The target is V-type ATP synthase subunit F from Desulfurococcus: MRKGRVLVIGDEYLALIGAAGGAHSIVYHNCGETTGKLREVASDYAVLITYKDILSECREILSLIDEEKTLIVELEKPREVSEARVREYYTEIARRYLGMEIPV

The starting binder is this antibody Fv: VH: QVQLVQSGAEVKKPGASVKVSCKGSGYTFRPMILHWVRQAPGQRLEWIGEIVVIFGLPYYNQKFKGRVTLTVDISASTAYMELSSLRSEDTAVYYCAREILELPSRGSLDVWGQGTLVTVSS VL: DVVMTQSPLSLPVTPGEPASISCRSSQSLLDSDGFTYLNWYLQKPGQSPQLLIYGVSNRFSGVPDRFSGSGSGTDFTLKISRVEAEDVGVYYCMQSTQRPYTFGQGTKVEIK

Here is the predicted structure of the unmutated complex.
């Protein structure tokens, strides 16, 4: 994937992975706080990575993003808490959307 | 809240290795980028490297010429820094520290361990 | 490596007086992502460093508003509007725009 700037909005897990991959990352706590931060951080993104639950709670995020230029990746938050499964899930996200090279 | 508790002081001979541990307290250890920083007596702080905890993915300061190894044991909520081929100039306090998640986040260290004195005696 | 240079290296103050610490980098700290990764830490005597300012001017949670950061490019300043006794220690600037991340020499702020 040829990348422009990436925005990640998620829990501490997703936000950390975004930061490690060089993305702009926002930890989501509530809609008002998140949209406030989003207005401060330029809106020129090629990709937004976030959870479906976040967009359901805070559809205003979409009004602050240029949906014609921005690919929106809506993730399911992992249900299982198995260490290995959680790591595999986030490894795939990091490789696919952030271009990170993570050793096996 | 989040705390980082490091292993105790160590005295080593030149040529030996040291392994300093950094144990996270609380349930948020996995979503961390941990940094290691040292401070020789009376000197400035010096960045050693960082590790993305969930992936065990390290980045090193080349100054250490492959003498440093950063690892994590997620099940034990513990990170480790191992420094080999010790020299007298490696005498320093070694810190682990967590990277902040607020933009701009890169390299901004909001939670620090208490430090571990490593003395390399000739 | 990016060289960070602080001045002054020693700054005696009387409580209640302002203090100003300069930090210069050997190259611009503006990253291609639009952020400037310049941070300030305080190391009080016998303690670990503590974060004061990140991203040039963002005050870390719990840091008193008497601390402020400013600057751009290669020139940065930390100001303390009214130094209190608890503010004594060594202040460090740090760049994290590019690896290896590097610190200034430190500025020792002390009473009198």
């Amino acid at each position: 994937m040829r990348k422009g700037r990436v925005l990640v909005i998620g829990d501490e897990y997703l936000a950390l992975i975004g930061a490690a991959g060089g993305a702009h990352s926002i930890v989501y706590h509530n809609c008002g706080e998140t949209t406030g931060k989003l207005r401060e951080v330029a809106s020129d993104y090629a990709v937004l990575i976030t959870y479906k639950d976040i967009l359901s709670e805070c559809r205003e995020i979409l009004s602050l993003i240029d949906e014609e230029k921005t690919l929106i990746v809506e993730l399911e938050k992992p249900r299982e808490v198995s260490e290995a499964r959680v790591r595999e899930y986030y490894t795939e996200i990091a490789r696919r959307y952030l271009g990170m090279e993570i050793p096996v | 809240q989040v705390q980082l508790v490091q292993s105790g002081a160590e005295v080593k001979k030149p040529g030996a290795s040291v392994k300093v541990s950094c144990k996270g307290s609380g349930y948020t250890f996995r979503p961390m980028i941990l940094h290691w920083v040292r401070q020789a007596p009376g000197q400035r702080l010096e960045w050693i490297g960082e590790i993305v905890v969930i992936f065990g993915l390290p980045y090193y300061n080349q100054k250490f010429k492959g003498r440093v190894t950063l690892t994590v044991d997620i099940s034990a909520s513990t990170a480790y820094m191992e420094l080999s081929s010790l020299r007298s100039e490696d005498t320093a306090v070694y810190y682990c520290a967590r990277e902040i998640l607020e933009l701009p986040s890169r390299g901004s260290l909001d939670v620090w361990g208490q430090g571990t004195l490593v003395t390399v005696s000739s | 490596d990016v060289v960070m240079t602080q001045s002054p290296l020693s700054l005696p103050v009387t409580p209640g007086e302002p203090a100003s610490i300069s930090c210069r980098s050997s190259q611009s700290l503006l990253d291609s992502d639009g952020f400037t990764y310049l941070n300030w830490y305080l190391q009080k005597p016998g303690q670990s460093p503590q974060l004061l300012i990140y991203g040039v001017s963002n005050r870390f949670s719990g840091v008193p508003d008497r601390f402020s950061g400013s600057g751009s490019g290669t020139d940065f300043t930390l100001k303390i509007s009214r130094v209190e006794a608890e503010d004594v220690g060594v202040y460090y600037c740090m760049q994290s725009t590019q690896r290896p991340y590097t610190f200034g020499q430190g500025t020792k702020v002390e009473i009198k």

Numbering runs sequentially along each chain, without an antibody scheme. Binder residues are marked heavy-chain or light-chain, and unmarked residues are the target's.

At the starting site, CDR-H1 and CDR-H2 sit against the target helix spanning Glu12 to Ala20. They also reach helical residues from Glu83 to Ala94 and the Met100 to Pro103 loop. CDR-H3 covers the His24 to Val27 strand and nearby Val41, while CDR-L1 meets Arg5 and His24. All structures and binding effects here are computed, and would need experiments to confirm them.

The first mutant combines heavy-chain P31L with light-chain S32F, and the takeaway is that predicted binding deteriorates sharply. Originally, the heavy-chain proline rests on Glu12 and Tyr13, and the light-chain serine makes a backbone hydrogen bond to Arg5. The mutant has no reliable modelled pose, and this pairing alone cannot tell us which substitution is responsible.

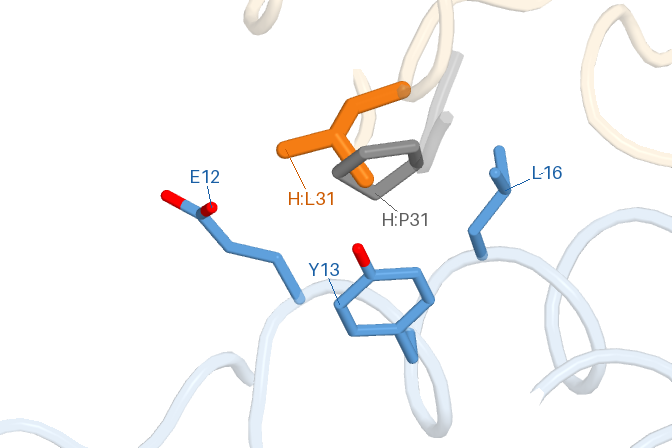
Heavy-chain P31L, with the old side chain in gray, the new one in orange, and target Glu12, Tyr13 and Leu16 in blue. Each close-up shows one of several predicted models, with close polar atoms joined by dashes; the text goes by what most predictions agree on, which may be fewer bonds.

Once light-chain D33R is made, the binder is expected to grip far more loosely than the running best, still the starting design. The aspartate has a backbone hydrogen bond to Arg5. No dependable pose emerges for its replacement, though putting a positive charge beside Arg5 is plausibly unfavorable.

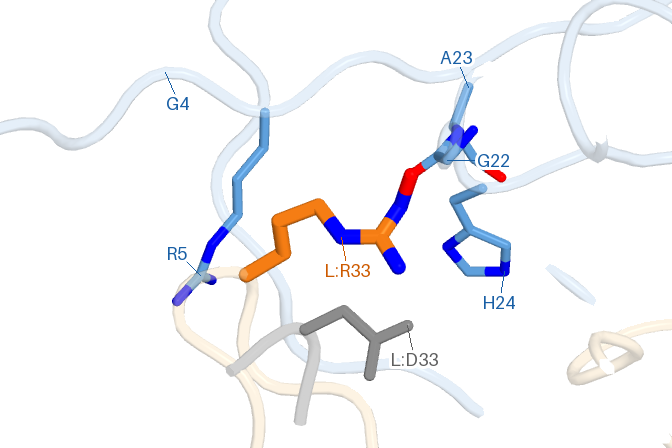
Light-chain D33R near target Arg5, Gly22 and His24.

Heavy-chain L57Y: a much worse predicted binder. The leucine lies against Pro103, near the target's C-terminus. A larger, more polar tyrosine may fit poorly there, but the mutant's placement is too uncertain to show why.

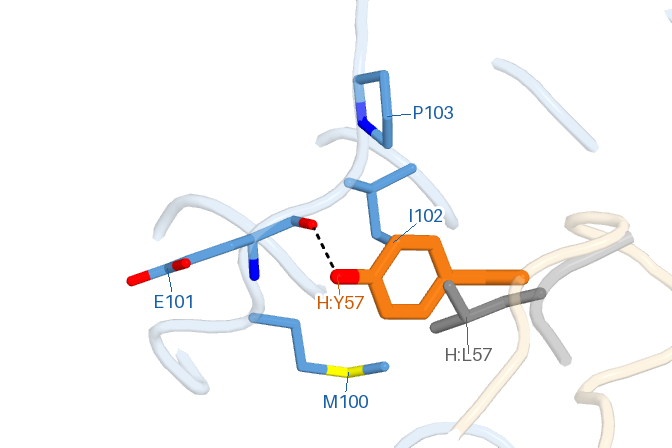
Heavy-chain L57Y beside target Met100, Glu101, Ile102 and Pro103.

Here's the takeaway for heavy-chain L101R: computed binding falls steeply. This CDR-H3 leucine touches Glu12, Leu16 and Val27. Arginine could in principle pair with Glu12, but no convincing complex results, perhaps because burying a charge beside the two hydrophobic residues costs too much.

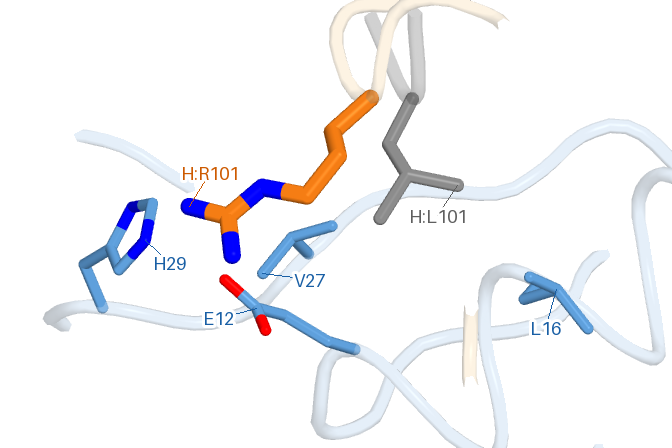
Heavy-chain L101R laid onto the earlier design's pose, with target Glu12, Leu16, Val27 and His29.

With heavy-chain P31L alone, the binder is predicted to grip more tightly than the running best. Leucine keeps the proline's contacts with Glu12 and Tyr13 and extends to Leu16, probably covering more of the helix's hydrophobic face. Elsewhere, light-chain Phe35 picks up Val41 and heavy-chain Leu101 loses Val27. This mutant becomes the running best, and it points to light-chain S32F as the likely problem in the earlier pair.

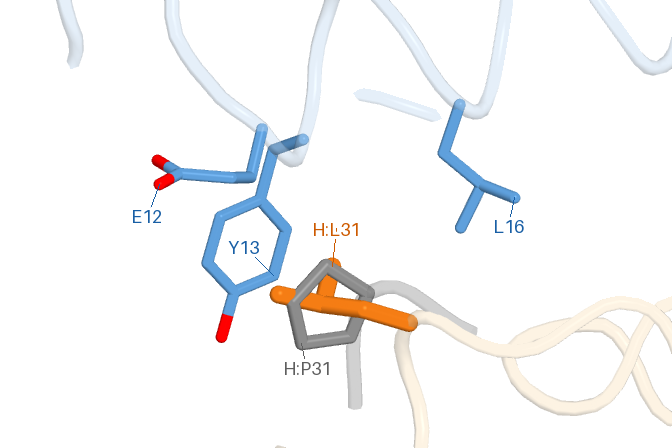
Heavy-chain P31L with target Glu12, Tyr13 and Leu16.

Light-chain D33I: a far worse binder by prediction. In the running best, the aspartate both leans on Arg5 and makes a backbone hydrogen bond to it. Isoleucine gives no trustworthy pose. Since a neutral replacement fails as arginine does, charge repulsion cannot be the whole story. Aspartate's own charge or its influence on loop shape probably matters.

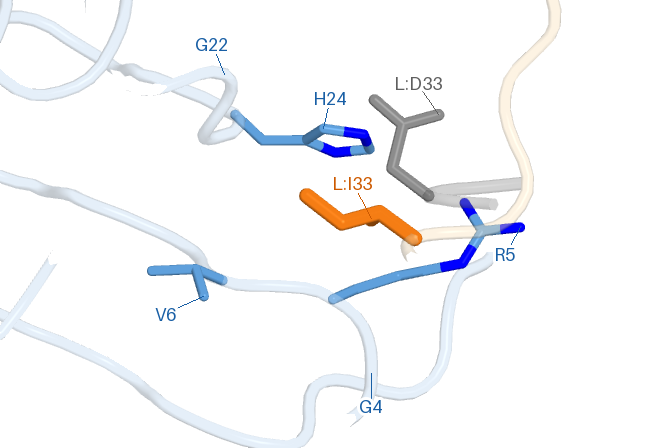
Light-chain D33I near target Arg5, Val6 and His24.

For heavy-chain I54G, F55L and R106Q together, the takeaway is a large loss of predicted binding. The isoleucine contacts Tyr13 and has a backbone hydrogen bond to Arg87, while the heavy-chain arginine only grazes Gly22. The phenylalanine nestles among Ile17, Tyr90, Thr91, Ala94, Met100 and Ile102. Shrinking two adjacent hydrophobic side chains likely strips away important packing, but the mutant cannot be placed reliably and the effects cannot be separated.

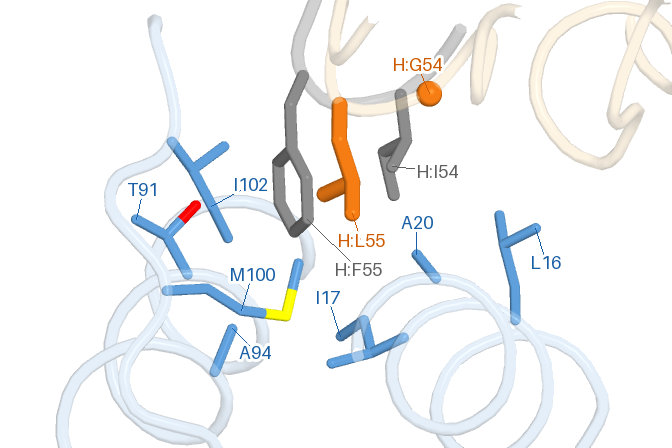
Heavy-chain I54G and F55L with target Leu16, Ile17, Thr91, Ala94, Met100 and Ile102.

Once heavy-chain I54L is made, the modelled grip is tighter than that of the running best. Leucine retains Tyr13, adds Leu16, and rests against Arg87 where isoleucine has a backbone hydrogen bond. The two side chains are the same size, so moving the branch point outward seems to suit this surface. The substitution carries forward.

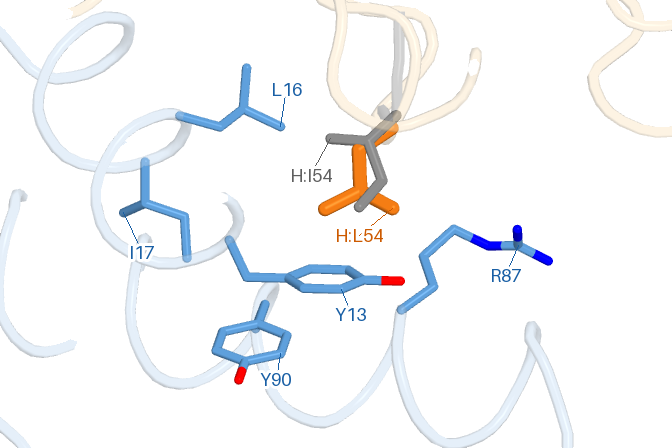
Heavy-chain I54L among target Tyr13, Leu16, Ile17, Arg87 and Tyr90.

Heavy-chain F55Y: a worse predicted binder. Tyrosine keeps Ile17, Thr91 and Ile102, touches Arg87, and hydrogen-bonds to both the side chain and backbone of Thr91. However, it gives up Tyr90, Ala94 and Met100. Accommodating the hydroxyl apparently costs more in hydrophobic packing than the new bonds repay.

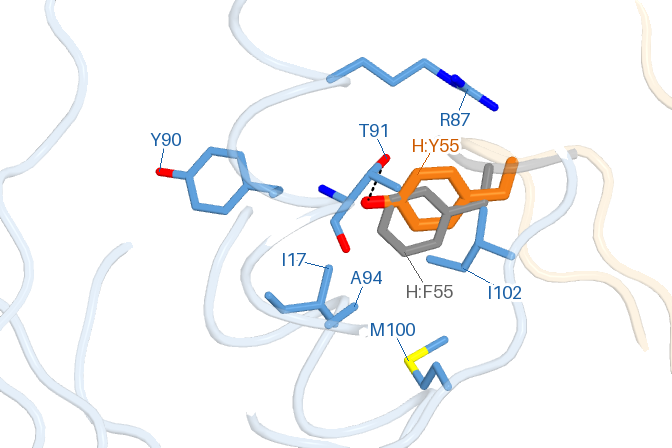
Heavy-chain F55Y with target Ile17, Arg87, Tyr90, Thr91, Ala94, Met100 and Ile102.

Here's the takeaway for light-chain F35L: computed binding holds about steady. Phenylalanine touches His24 and Val41, whereas leucine reaches only His24, suggesting that the ring is dispensable here. The running best stays unchanged.

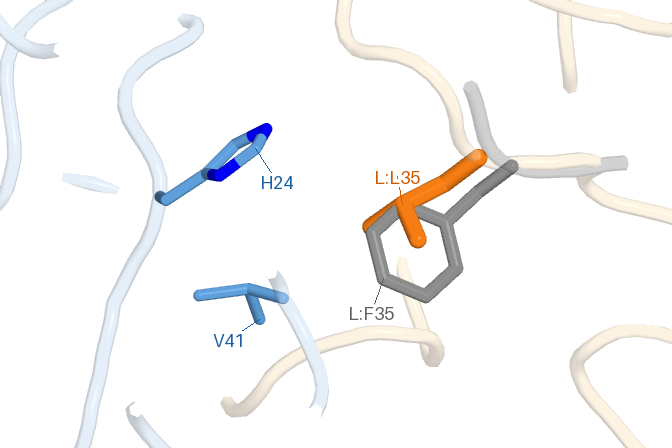
Light-chain F35L beside target His24 and Val41.

With heavy-chain P104F and light-chain F35S, the binder is expected to hold on more tightly than the running best. The heavy-chain proline has no steady contact, but its replacement reaches Val41. The light-chain position trades packing against His24 and Val41 for a hydrogen bond to His24. Meanwhile, heavy-chain Leu31 and Leu101 pick up contacts with target Leu16 and Ala15, respectively, and heavy-chain Glu102 loses a salt bridge to Lys37. The two loops may be dividing the hydrophobic and polar work more effectively, though neither substitution can be credited alone. Both are kept.

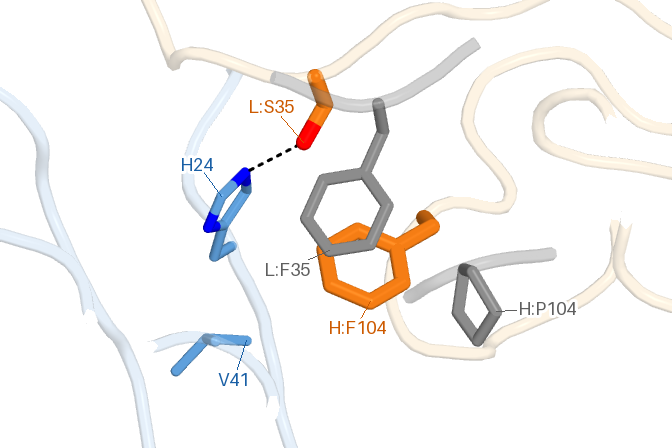
Heavy-chain P104F and light-chain F35S with target His24 and Val41.

Heavy-chain V52I and L57F plus light-chain L30V: a worse binder in the prediction. Heavy-chain position 52 contacts Ala20 either way, and light-chain position 30 has no steady contact either way. At heavy-chain position 57, glancing contact with the Met100 to Pro103 loop becomes firmer packing against Glu101, Ile102 and Pro103. Heavy-chain Phe104 gains His24, but heavy-chain Phe55 loses Met100. The added bulk may disturb that neighboring pocket, although the contacts do not clearly explain the decline.

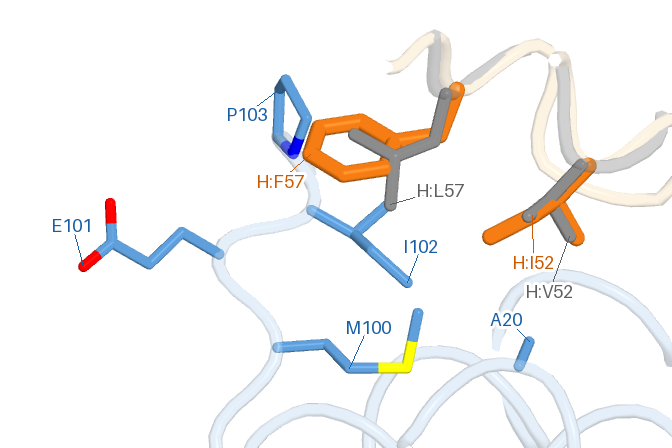
Heavy-chain V52I and L57F with target Ala20 and Met100 through Pro103.

For heavy-chain L103F and F104L with light-chain S35T, the takeaway is that predicted binding improves. Heavy-chain Phe103 keeps the leucine's contacts with His24, Ile26 and Val41 and adds Lys37. Heavy-chain Leu104 touches His24 as well as Val41, and light-chain Thr35 preserves the hydrogen bond to His24. Moving the ring one position earlier plausibly fills this patch better, but the gain belongs to the set. All three enter the running best.

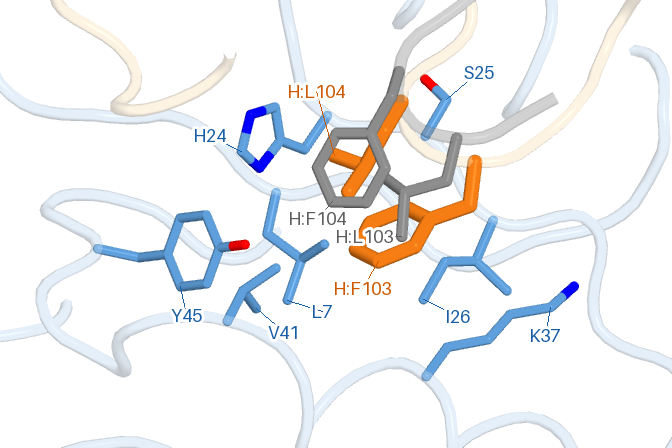
Heavy-chain L103F and F104L against target His24, Ile26, Lys37 and Val41.

Once heavy-chain Y27K and light-chain Y37S are made, the modelled grip is looser than that of the running best. The heavy-chain tyrosine hydrogen-bonds to Glu12, and the light-chain tyrosine brushes His24. Neither replacement makes steady contact, even though lysine's charge complements Glu12. Light-chain Asp33 gains packing against Arg5, but light-chain Thr35 loses its bond to His24. The missing hydrogen bonds are a reasonable explanation.

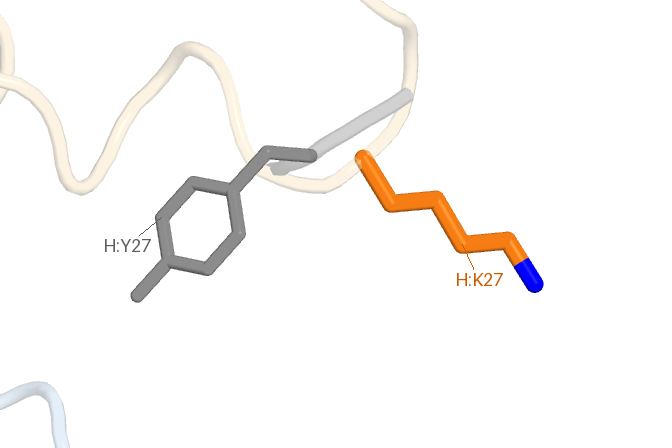
Heavy-chain Y27K, with the old binder laid onto the new pose and no target residue close enough to draw.

Heavy-chain E102D, F103I and L104F: a weaker predicted binder. Aspartate forms a salt bridge with Lys37, where glutamate only skims Ser25 and Lys37. Isoleucine keeps His24 and Ile26 and adds a backbone-to-backbone hydrogen bond with Ser25, but loses Lys37 and Val41. Heavy-chain Phe104 retains only Val41, and heavy-chain Leu31 loses Leu16. The new polar contacts seem insufficient to offset the lost packing.

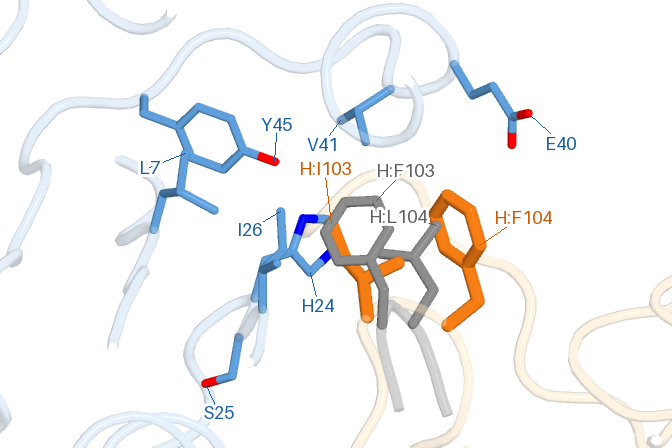
Heavy-chain F103I and L104F with target His24, Ser25, Ile26 and Val41.

Here's the takeaway for heavy-chain F103D: computed binding deteriorates severely. Aspartate still touches Ile26 and Lys37, but loses His24 and Val41 and forms no salt bridge. Heavy-chain Leu31 also loses Leu16, and heavy-chain Leu101 loses Ala15 and Val27. A short, charged side chain on this largely hydrophobic patch appears to unsettle the wider interface.

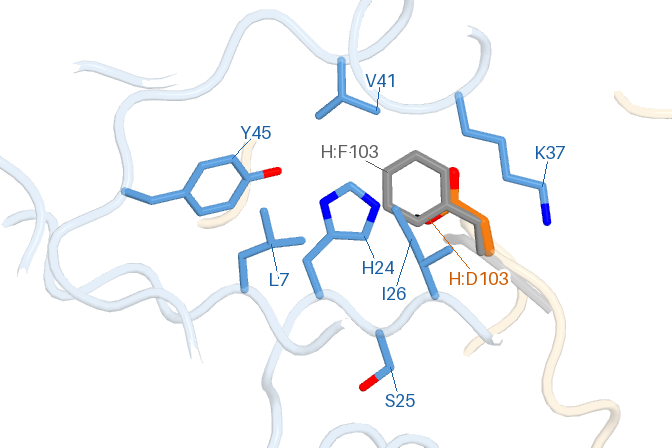
Heavy-chain F103D near target His24, Ile26, Lys37 and Val41.

The best design overall carries heavy-chain P31L, I54L, L103F and P104L plus light-chain F35T. Its modelled interface is confident, and it is predicted to bind far better than the starting design.

Its sequence is: VH: QVQLVQSGAEVKKPGASVKVSCKGSGYTFRLMILHWVRQAPGQRLEWIGEIVVLFGLPYYNQKFKGRVTLTVDISASTAYMELSSLRSEDTAVYYCAREILEFLSRGSLDVWGQGTLVTVSS VL: DVVMTQSPLSLPVTPGEPASISCRSSQSLLDSDGTTYLNWYLQKPGQSPQLLIYGVSNRFSGVPDRFSGSGSGTDFTLKISRVEAEDVGVYYCMQSTQRPYTFGQGTKVEIK

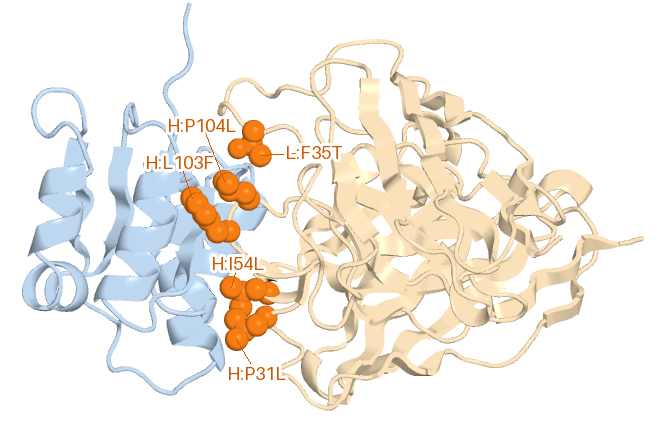
The whole final complex, with the target in pale blue, the binder in pale orange, and side chains that differ from the start as orange spheres.

For this target, the predictions favor well-fitted hydrophobic side chains in three areas. Leucines at heavy-chain positions 31, 54 and 101 cover the helix around Leu16. Heavy-chain Phe55 fills the pocket lined by Ile17, Tyr90, Ala94, Met100 and Ile102. An aromatic ring at heavy-chain position 103, with leucine at 104, covers the surface around His24, Ile26 and Val41.

Around that core, the favored design has specific polar partners: light-chain Asp33 by Arg5 and His24, a small hydroxyl-bearing residue at light-chain position 35 for His24, and heavy-chain Tyr27 for Glu12. Heavy-chain Arg30 pairs with Glu83, though no mutant tests it.

The predictions argue against charge at heavy-chain positions 101 and 103, replacing light-chain Asp33, and probably aromatic bulk at heavy-chain position 57 or light-chain position 32. They also disfavor gaining a hydrogen bond or salt bridge at the expense of core packing.